The target is a DUF732 domain-containing protein from Actinomycetes.

Target sequence: MVKTPPAASPSGVPSAGGPSATAGAGKGIPAKPDAATQAKYLAALAAIDPDIVNTKPDKAVDRGRDQCGSIASFPGDKRKQTDLTNQRFTSPNHPDGFGPEKAAKILDVVHTHLCPTY

Starting nanobody, numbered sequentially along the chain: QVQLVETGGGLVQPGGSLRLSCTASGFDLEFFAMNWVRQAPGKGLEWLSGISGLEGTTYYADSVKGRFTISRDNAKNTLYLQMNSLQPDDTAVYFCAKSSRYDAGPISDPGADYYWGQGTQVTVSS

All structures and binding changes here are computed by a model, not measured.

## Mutant 1: positions 28, 32 and 103

Q: What does D28→E/F32→T/D103→P do to the starting nanobody?

A: Computed binding goes down. The edits lengthen an acid and remove a ring in CDR1, and put proline in CDR3. Neither design docks reliably, so contacts cannot explain the drop. The starting sequence remains the template, the best design so far and the base for the next mutant.

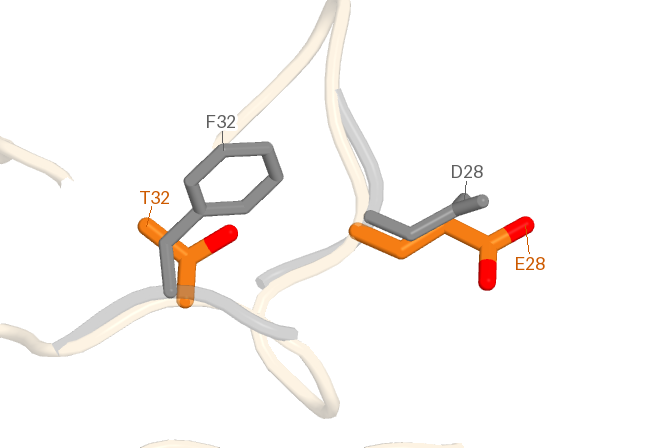
D28→E/F32→T with the old binder laid onto the new pose, old side chains in gray and new in orange; target residues, blue in other close-ups, are too distant to draw. Here and below, any dashes link polar atoms that lie close in one sampled model; the text follows the consensus of the predictions, so the two can differ.

## Mutant 2: positions 26, 32 and 102

Q: How does G26→L/F32→N/Y102→V fare?

A: It comes out behind in the prediction. CDR1 loses a flexible glycine, and CDR1 and CDR3 each lose an aromatic ring. The binder's placement is still uncertain, leaving the cause open.

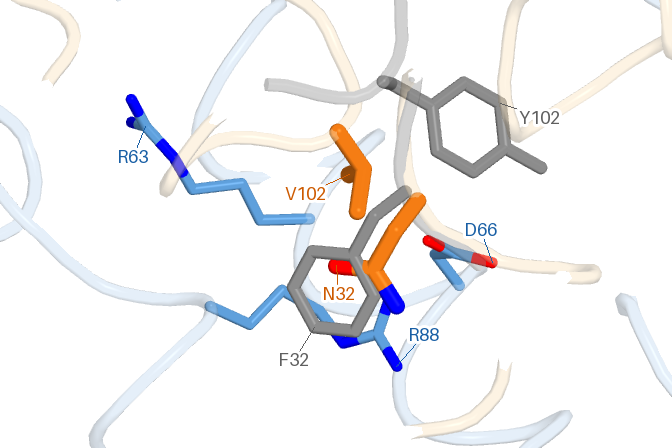
Y102→V/F32→N with target R63, D66 and R88, the old binder laid onto the new pose.

## Mutant 3: positions 28, 31 and 111

Q: What about D28→K/F31→L/G111→D?

A: The calculation disfavors it. CDR1 has a charge reversed and a ring removed, while CDR3 gains an acid. Again there is no dependable interface to interpret.

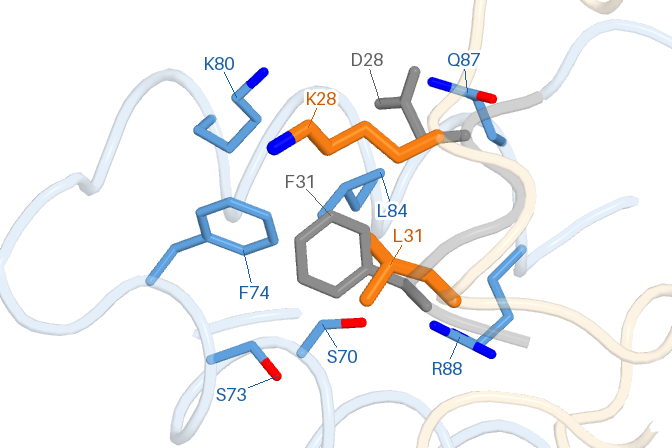
F31→L/D28→K with target F74, K80, L84, Q87 and R88.

## Mutant 4: positions 100 and 105

Q: What happens with S100→Y/G105→F in CDR3?

A: The modelled interface improves greatly, and this becomes the template. The nanobody now takes a well-defined position. Its Y100 lies against K59, D62 and R63 on a target helix and hydrogen bonds to D62, while its F105 rests on target P19.

Tyrosine plausibly suits this helix because its ring can cover the carbon stems of charged side chains while its hydroxyl meets an acid. The edits arrive together, though, so they share the credit.

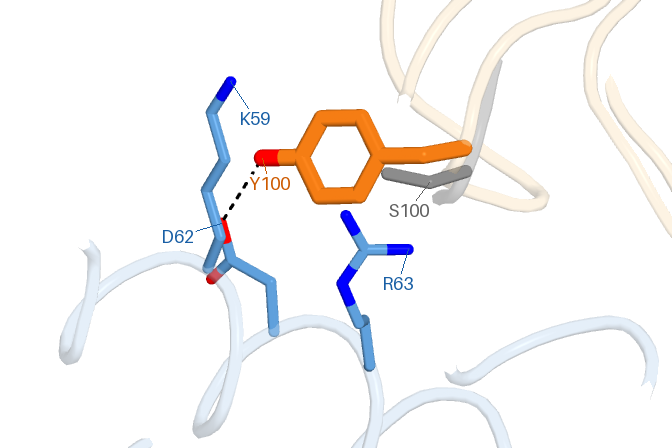
S100→Y with target K59, D62 and R63.

## Mutant 5: positions 28 and 32

Q: How does the template respond to D28→Q/F32→G in CDR1?

A: Computed binding falls sharply. In the template, D28 forms a salt bridge with target K80 and hydrogen bonds to target Q87, and F32 leans on target Q87 and R88. The mutant can no longer be placed reliably, suggesting that the charge, the ring or both help anchor CDR1.

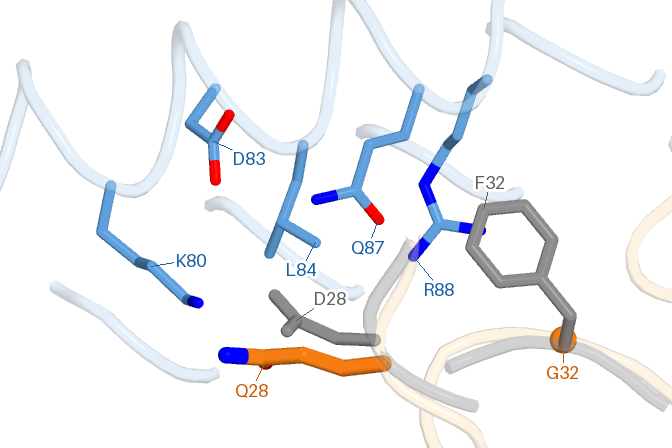
D28→Q/F32→G laid onto the template's pose, with target K80, D83, Q87 and R88.

## Mutant 6: positions 106 and 113

Q: What do the CDR3 glycines of P106→G/D113→G do?

A: They come out ahead in the prediction and join the template. Binder P106 has no lasting contact, and its replacement only grazes target V13. Binder D113 gives up salt bridges to target K59 and R63, leaving a glycine that just brushes R63. These contacts do not explain the gain, though the pose shifts and a more flexible loop may settle more easily.

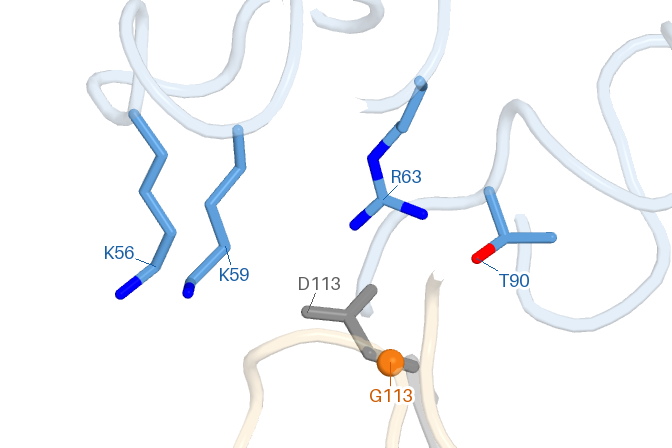
D113→G with target K56, K59, R63 and T90.

## Mutant 7: positions 100 and 101

Q: What follows from Y100→T/R101→N?

A: The pair is predicted to destabilize the complex severely. In the template's CDR3, R101 forms salt bridges with target D62 and D66, on the same helix that binder Y100 covers. The mutant has no clear docking position. Its short, neutral side chains probably cannot replace the ring's surface or arginine's reach and charge.

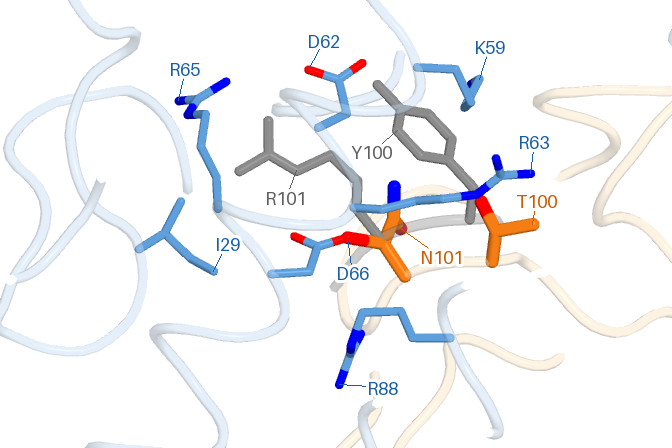
R101→N/Y100→T with target K59, D62, R63 and D66.

## Mutant 8: positions 100, 101 and 105

Q: How does Y100→D/R101→D/F105→N compare?

A: It lands far behind in the prediction, with no settled pose. Binder F105 has no persistent contact in this template, whereas Y100 and R101 engage the target helix. Aspartates in their place would face target D62 and D66, so repulsion may add to the lost packing.

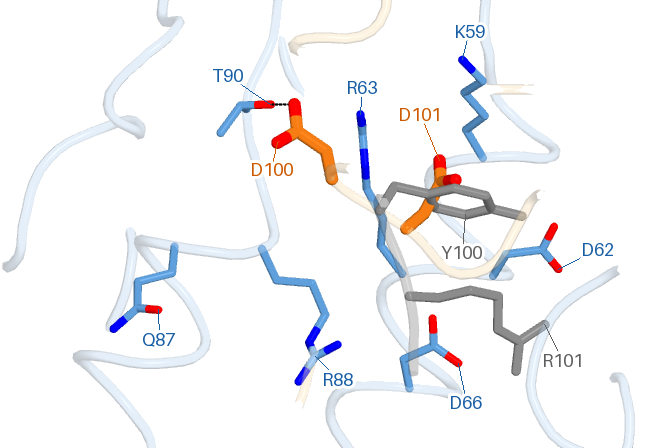
R101→D/Y100→D with target K59, D62, R63 and D66.

## Mutant 9: positions 103, 113 and 115

Q: What is the effect of D103→Y/G113→D/Y115→L in CDR3?

A: Computed binding goes up, and all three edits enter the template. Where binder D103 only skims target P19, Y103 sits against target I29, a reasonable hydrophobic partner for a ring. The restored D113 forms a salt bridge with target K59, while L115 loses tyrosine's hydrogen bond to the target's P95 backbone.

The binder also moves. Its Y100 gains a backbone hydrogen bond to target R88, and its Y102 gains a hydrogen bond to target S70 and packing against R88. Binder W47 and W116 leave target P14 and P6. No single edit can be credited.

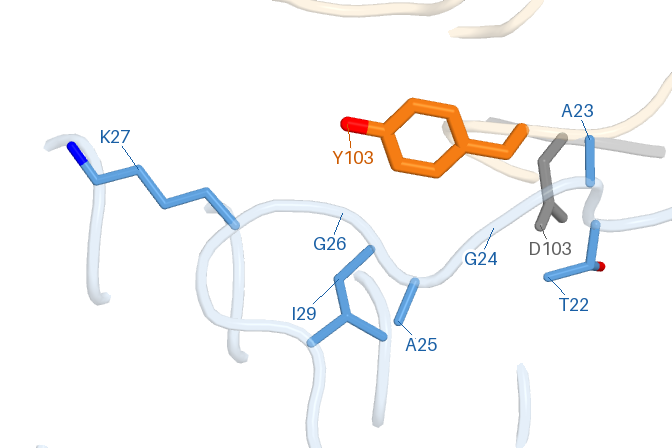
D103→Y with the target stretch from T22 to K27, and I29.

## Mutant 10: positions 100 and 105

Q: Where does Y100→T/F105→Y leave the design?

A: The modelled interface deteriorates badly. In a shifted pose, binder T100 still meets target R63 and keeps the backbone bond to R88, but loses target K59 and D62. Binder Y105 settles on target G18, replacing faint contacts with target P19 to A21. Threonine seems too short to cover the helix, and new contacts from binder K98 and D113 do not compensate.

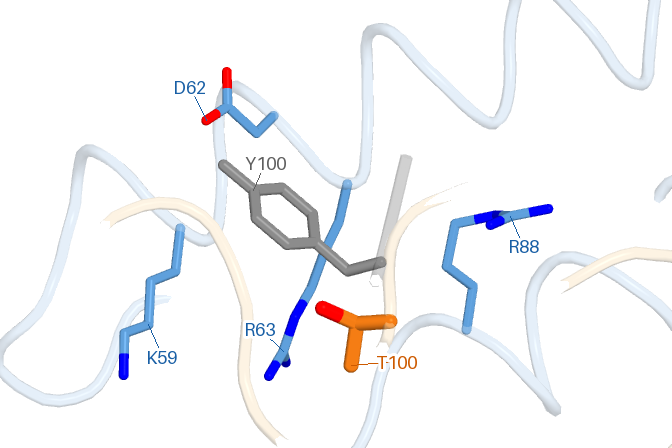
Y100→T with target K59, D62, R63 and R88.

## Mutant 11: positions 100 and 103

Q: What does the model make of Y100→N/Y103→D?

A: It is strongly disfavored by the calculation. Binder N100 hydrogen bonds to target R88 but leaves K59, D62 and R63, and binder D103 loses target I29. As the pose changes, binder Y102 also loses target S70 and R88. The replaced rings may therefore help position this neighbor as well as making their own contacts.

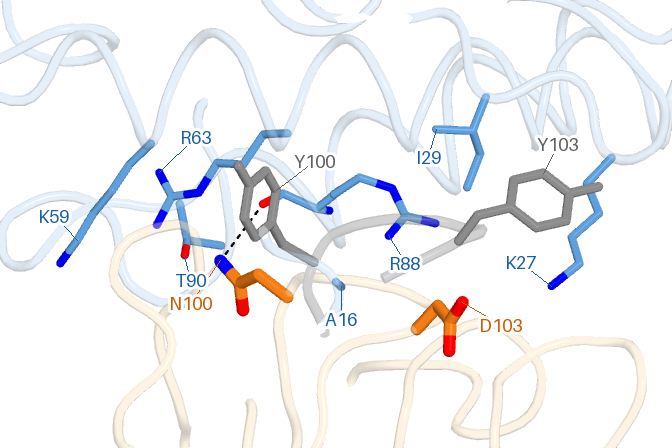
Y100→N/Y103→D with target I29, K59, R63 and R88.

## Mutant 12: positions 27 and 32

Q: What happens when CDR1 takes F27→Q/F32→E?

A: Computed binding drops steeply. Both template phenylalanines press against target Q87, and F32 also meets target R88. With polar replacements, the docking becomes uncertain. An acid near arginine might look attractive, but this patch appears to prefer rings lying along its long side chains.

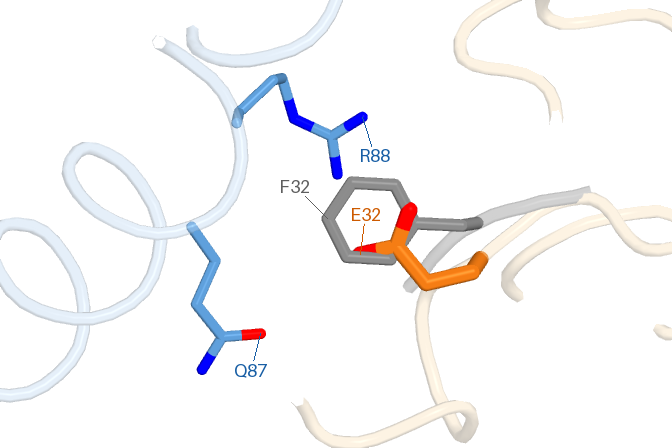
F32→E laid onto the template's pose, with target Q87 and R88.

## Mutant 13: positions 101 and 102

Q: How does R101→Y/Y102→E turn out?

A: It is predicted to destabilize the complex greatly, and no reliable pose remains. The template's Y102 contacts target I29, D66 and R88, hydrogen bonding to S70 and, through its backbone, to D66. The edits remove that ring and the neighboring positive charge, and add an acid, probably a poor match for target D62 and D66.

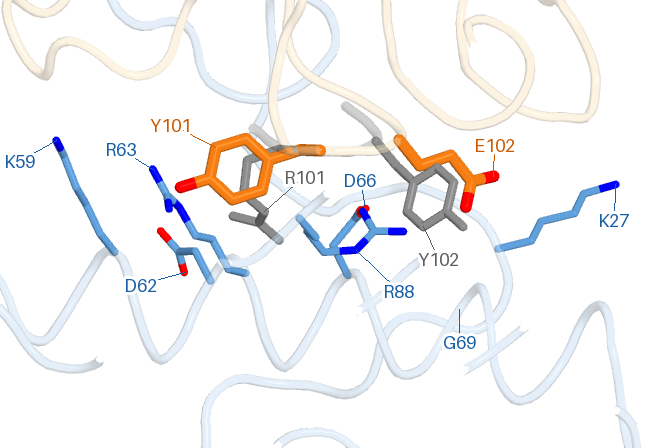
R101→Y/Y102→E with target D62, R63, D66 and R88.

## Mutant 14: positions 100 and 105

Q: What about the asparagines of Y100→N/F105→N?

A: This mutant comes out far behind in the prediction. Binder position 105 only brushes target P19 to A21 before and after, so the likelier cause is position 100. There, asparagine hydrogen bonds to target T90 but gives up tyrosine's contacts with target K59, D62 and R63. The binder shifts, and its Y102 again loses target S70 and R88.

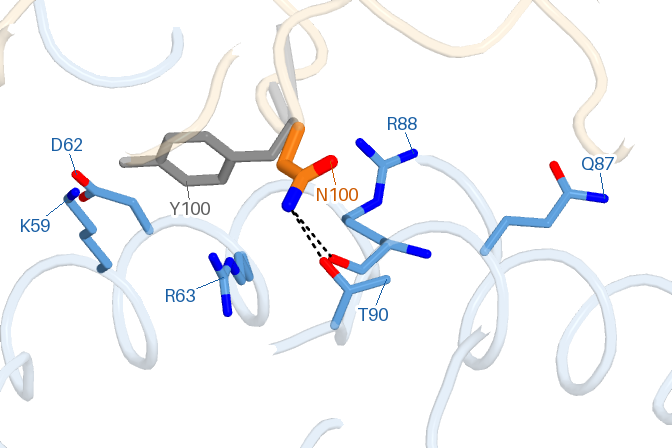
Y100→N with target K59, D62, R63, R88 and T90.

## Mutant 15: positions 28 and 31

Q: What does D28→N/F31→G do in CDR1?

A: The modelled interface gets much worse. Backbone hydrogen bonds to target Q87 and R88 survive, but binder N28 loses the salt bridge to target K80 and the side-chain contacts with Q87. Binder G31 cannot reproduce phenylalanine's packing against target F74, K80 and L84. In the altered pose, binder E30 reaches target K80 and binder L54 meets target S73 and F74, apparently too little in exchange.

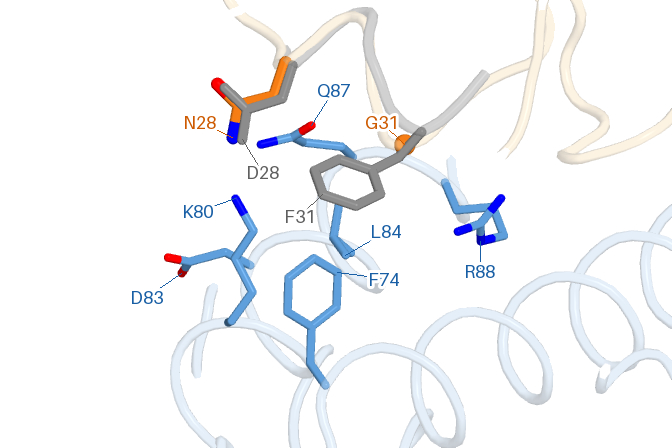
D28→N/F31→G with target F74, K80, L84 and Q87.

## Mutant 16: positions 28 and 115

Q: How does D28→T/L115→Y fare?

A: The calculation disfavors it heavily. Binder T28 keeps hydrogen bonds to target Q87, but loses packing there and the salt bridge to target K80. The pose shifts, and binder Y115 regains its bond to the target's P95 backbone. The lost charge is a plausible cause, even though binder D28 sits close to the like-charged target D83, but the tyrosine may contribute too.

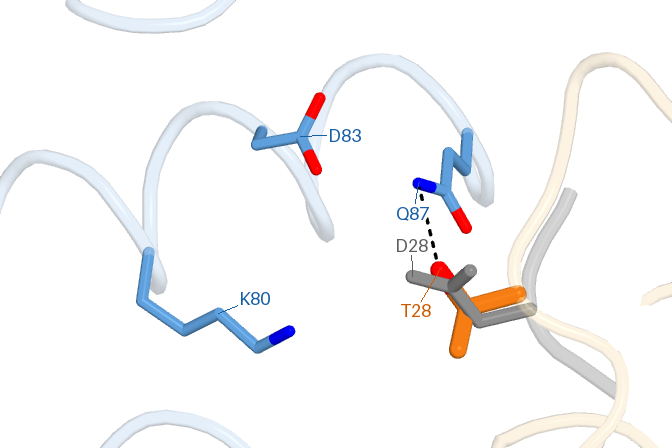
D28→T with target K80, D83 and Q87.

## Mutant 17: positions 101, 103 and 115

Q: What comes of R101→N/Y103→S/L115→Y?

A: Computed binding goes far down. Binder N101 hardly reaches target D62 and D66 and cannot form salt bridges, while binder S103 leaves target I29. The binder's Y100 and Y102 also lose target R88 as it moves. Its Y115 picks up target K3 and P95, but these seem poor substitutes for the central CDR3 contacts.

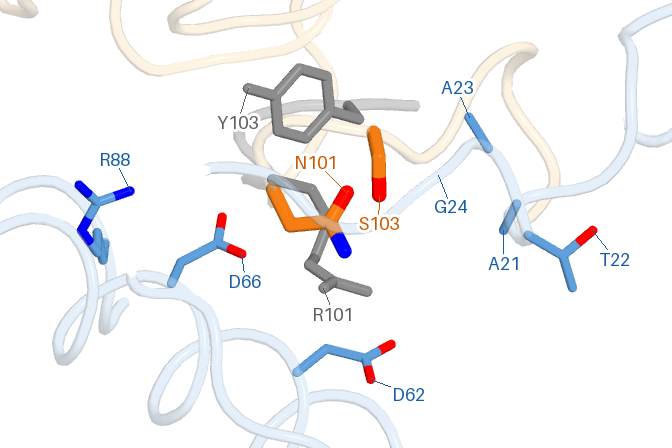
Y103→S/R101→N with target A21, D62, D66 and R88.

## Mutant 18: positions 31, 54 and 105

Q: What does F31→H/L54→W/F105→L, one edit per CDR, do?

A: The modelled interface deteriorates markedly. Binder W54 covers target G69, S70 and S73, where leucine only grazes S73. Binder H31 keeps target F74 and L84 but loses K80, and binder L105 makes only a glancing contact. The pose changes, costing binder Y100 its backbone bond to target R88. Histidine may be too polar for its patch, or the bulky tryptophan may displace the binder.

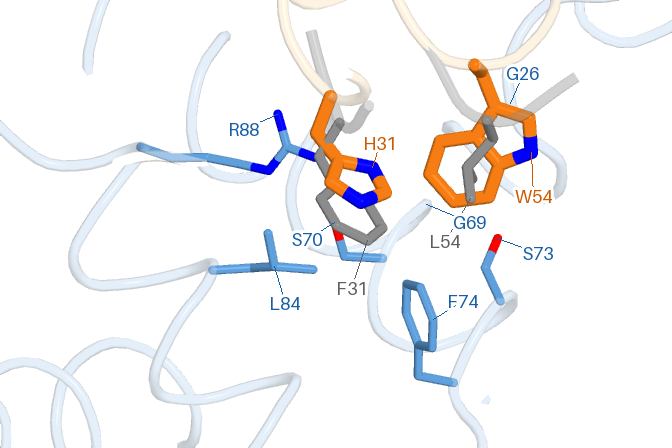
F31→H/L54→W with target G69, S70, S73, F74 and L84.

## What this target wants

The best design in the prediction is mutant 9, far ahead of the start, carrying S100→Y/D103→Y/G105→F/P106→G/Y115→L.

Its sequence: QVQLVETGGGLVQPGGSLRLSCTASGFDLEFFAMNWVRQAPGKGLEWLSGISGLEGTTYYADSVKGRFTISRDNAKNTLYLQMNSLQPDDTAVYFCAKSYRYYAFGISDPGADYLWGQGTQVTVSS

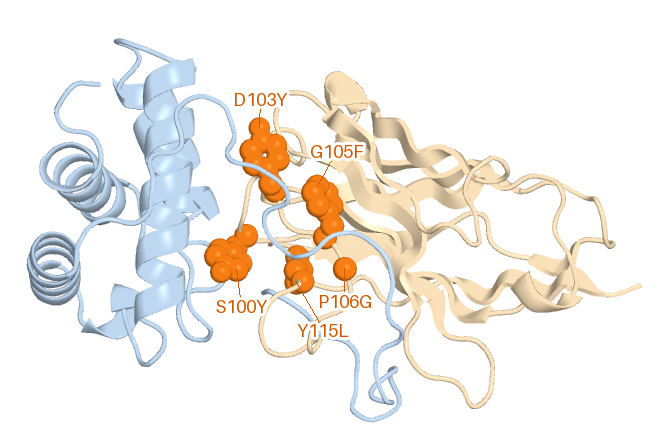
The whole final complex, target in pale blue and binder in pale orange, with side chains that differ from the start as orange spheres.

The predictions favor a binder that holds the target's helices with both CDR3 and CDR1. Since every mutant combines edits, the preferences at individual positions are inferences.

In CDR3, they favor tyrosines around a positive charge. Binder Y100 covers target K59, D62 and R63, and binder R101 pairs with target D62 and D66. Binder Y102 spans target I29, D66, S70 and R88, and binder Y103 adds packing on I29.

In CDR1, they favor an acid among aromatic rings. Binder D28 pairs with target K80, binder F31 fits against target F74 and L84, and binder F27 and F32 lie along target Q87, with F32 also reaching target R88.

Other contacts are less clearly needed. Binder D113 pairs with target K59, yet both its removal and its return occur in favored mutants. Binder V2 and Y59 meet target D96 and P19 but are untested.

The calculation disfavors designs that swap the central rings for small or polar side chains, or that neutralize or reverse the charges at binder positions 28 and 101. In these mutants, new contacts elsewhere never make up the predicted loss.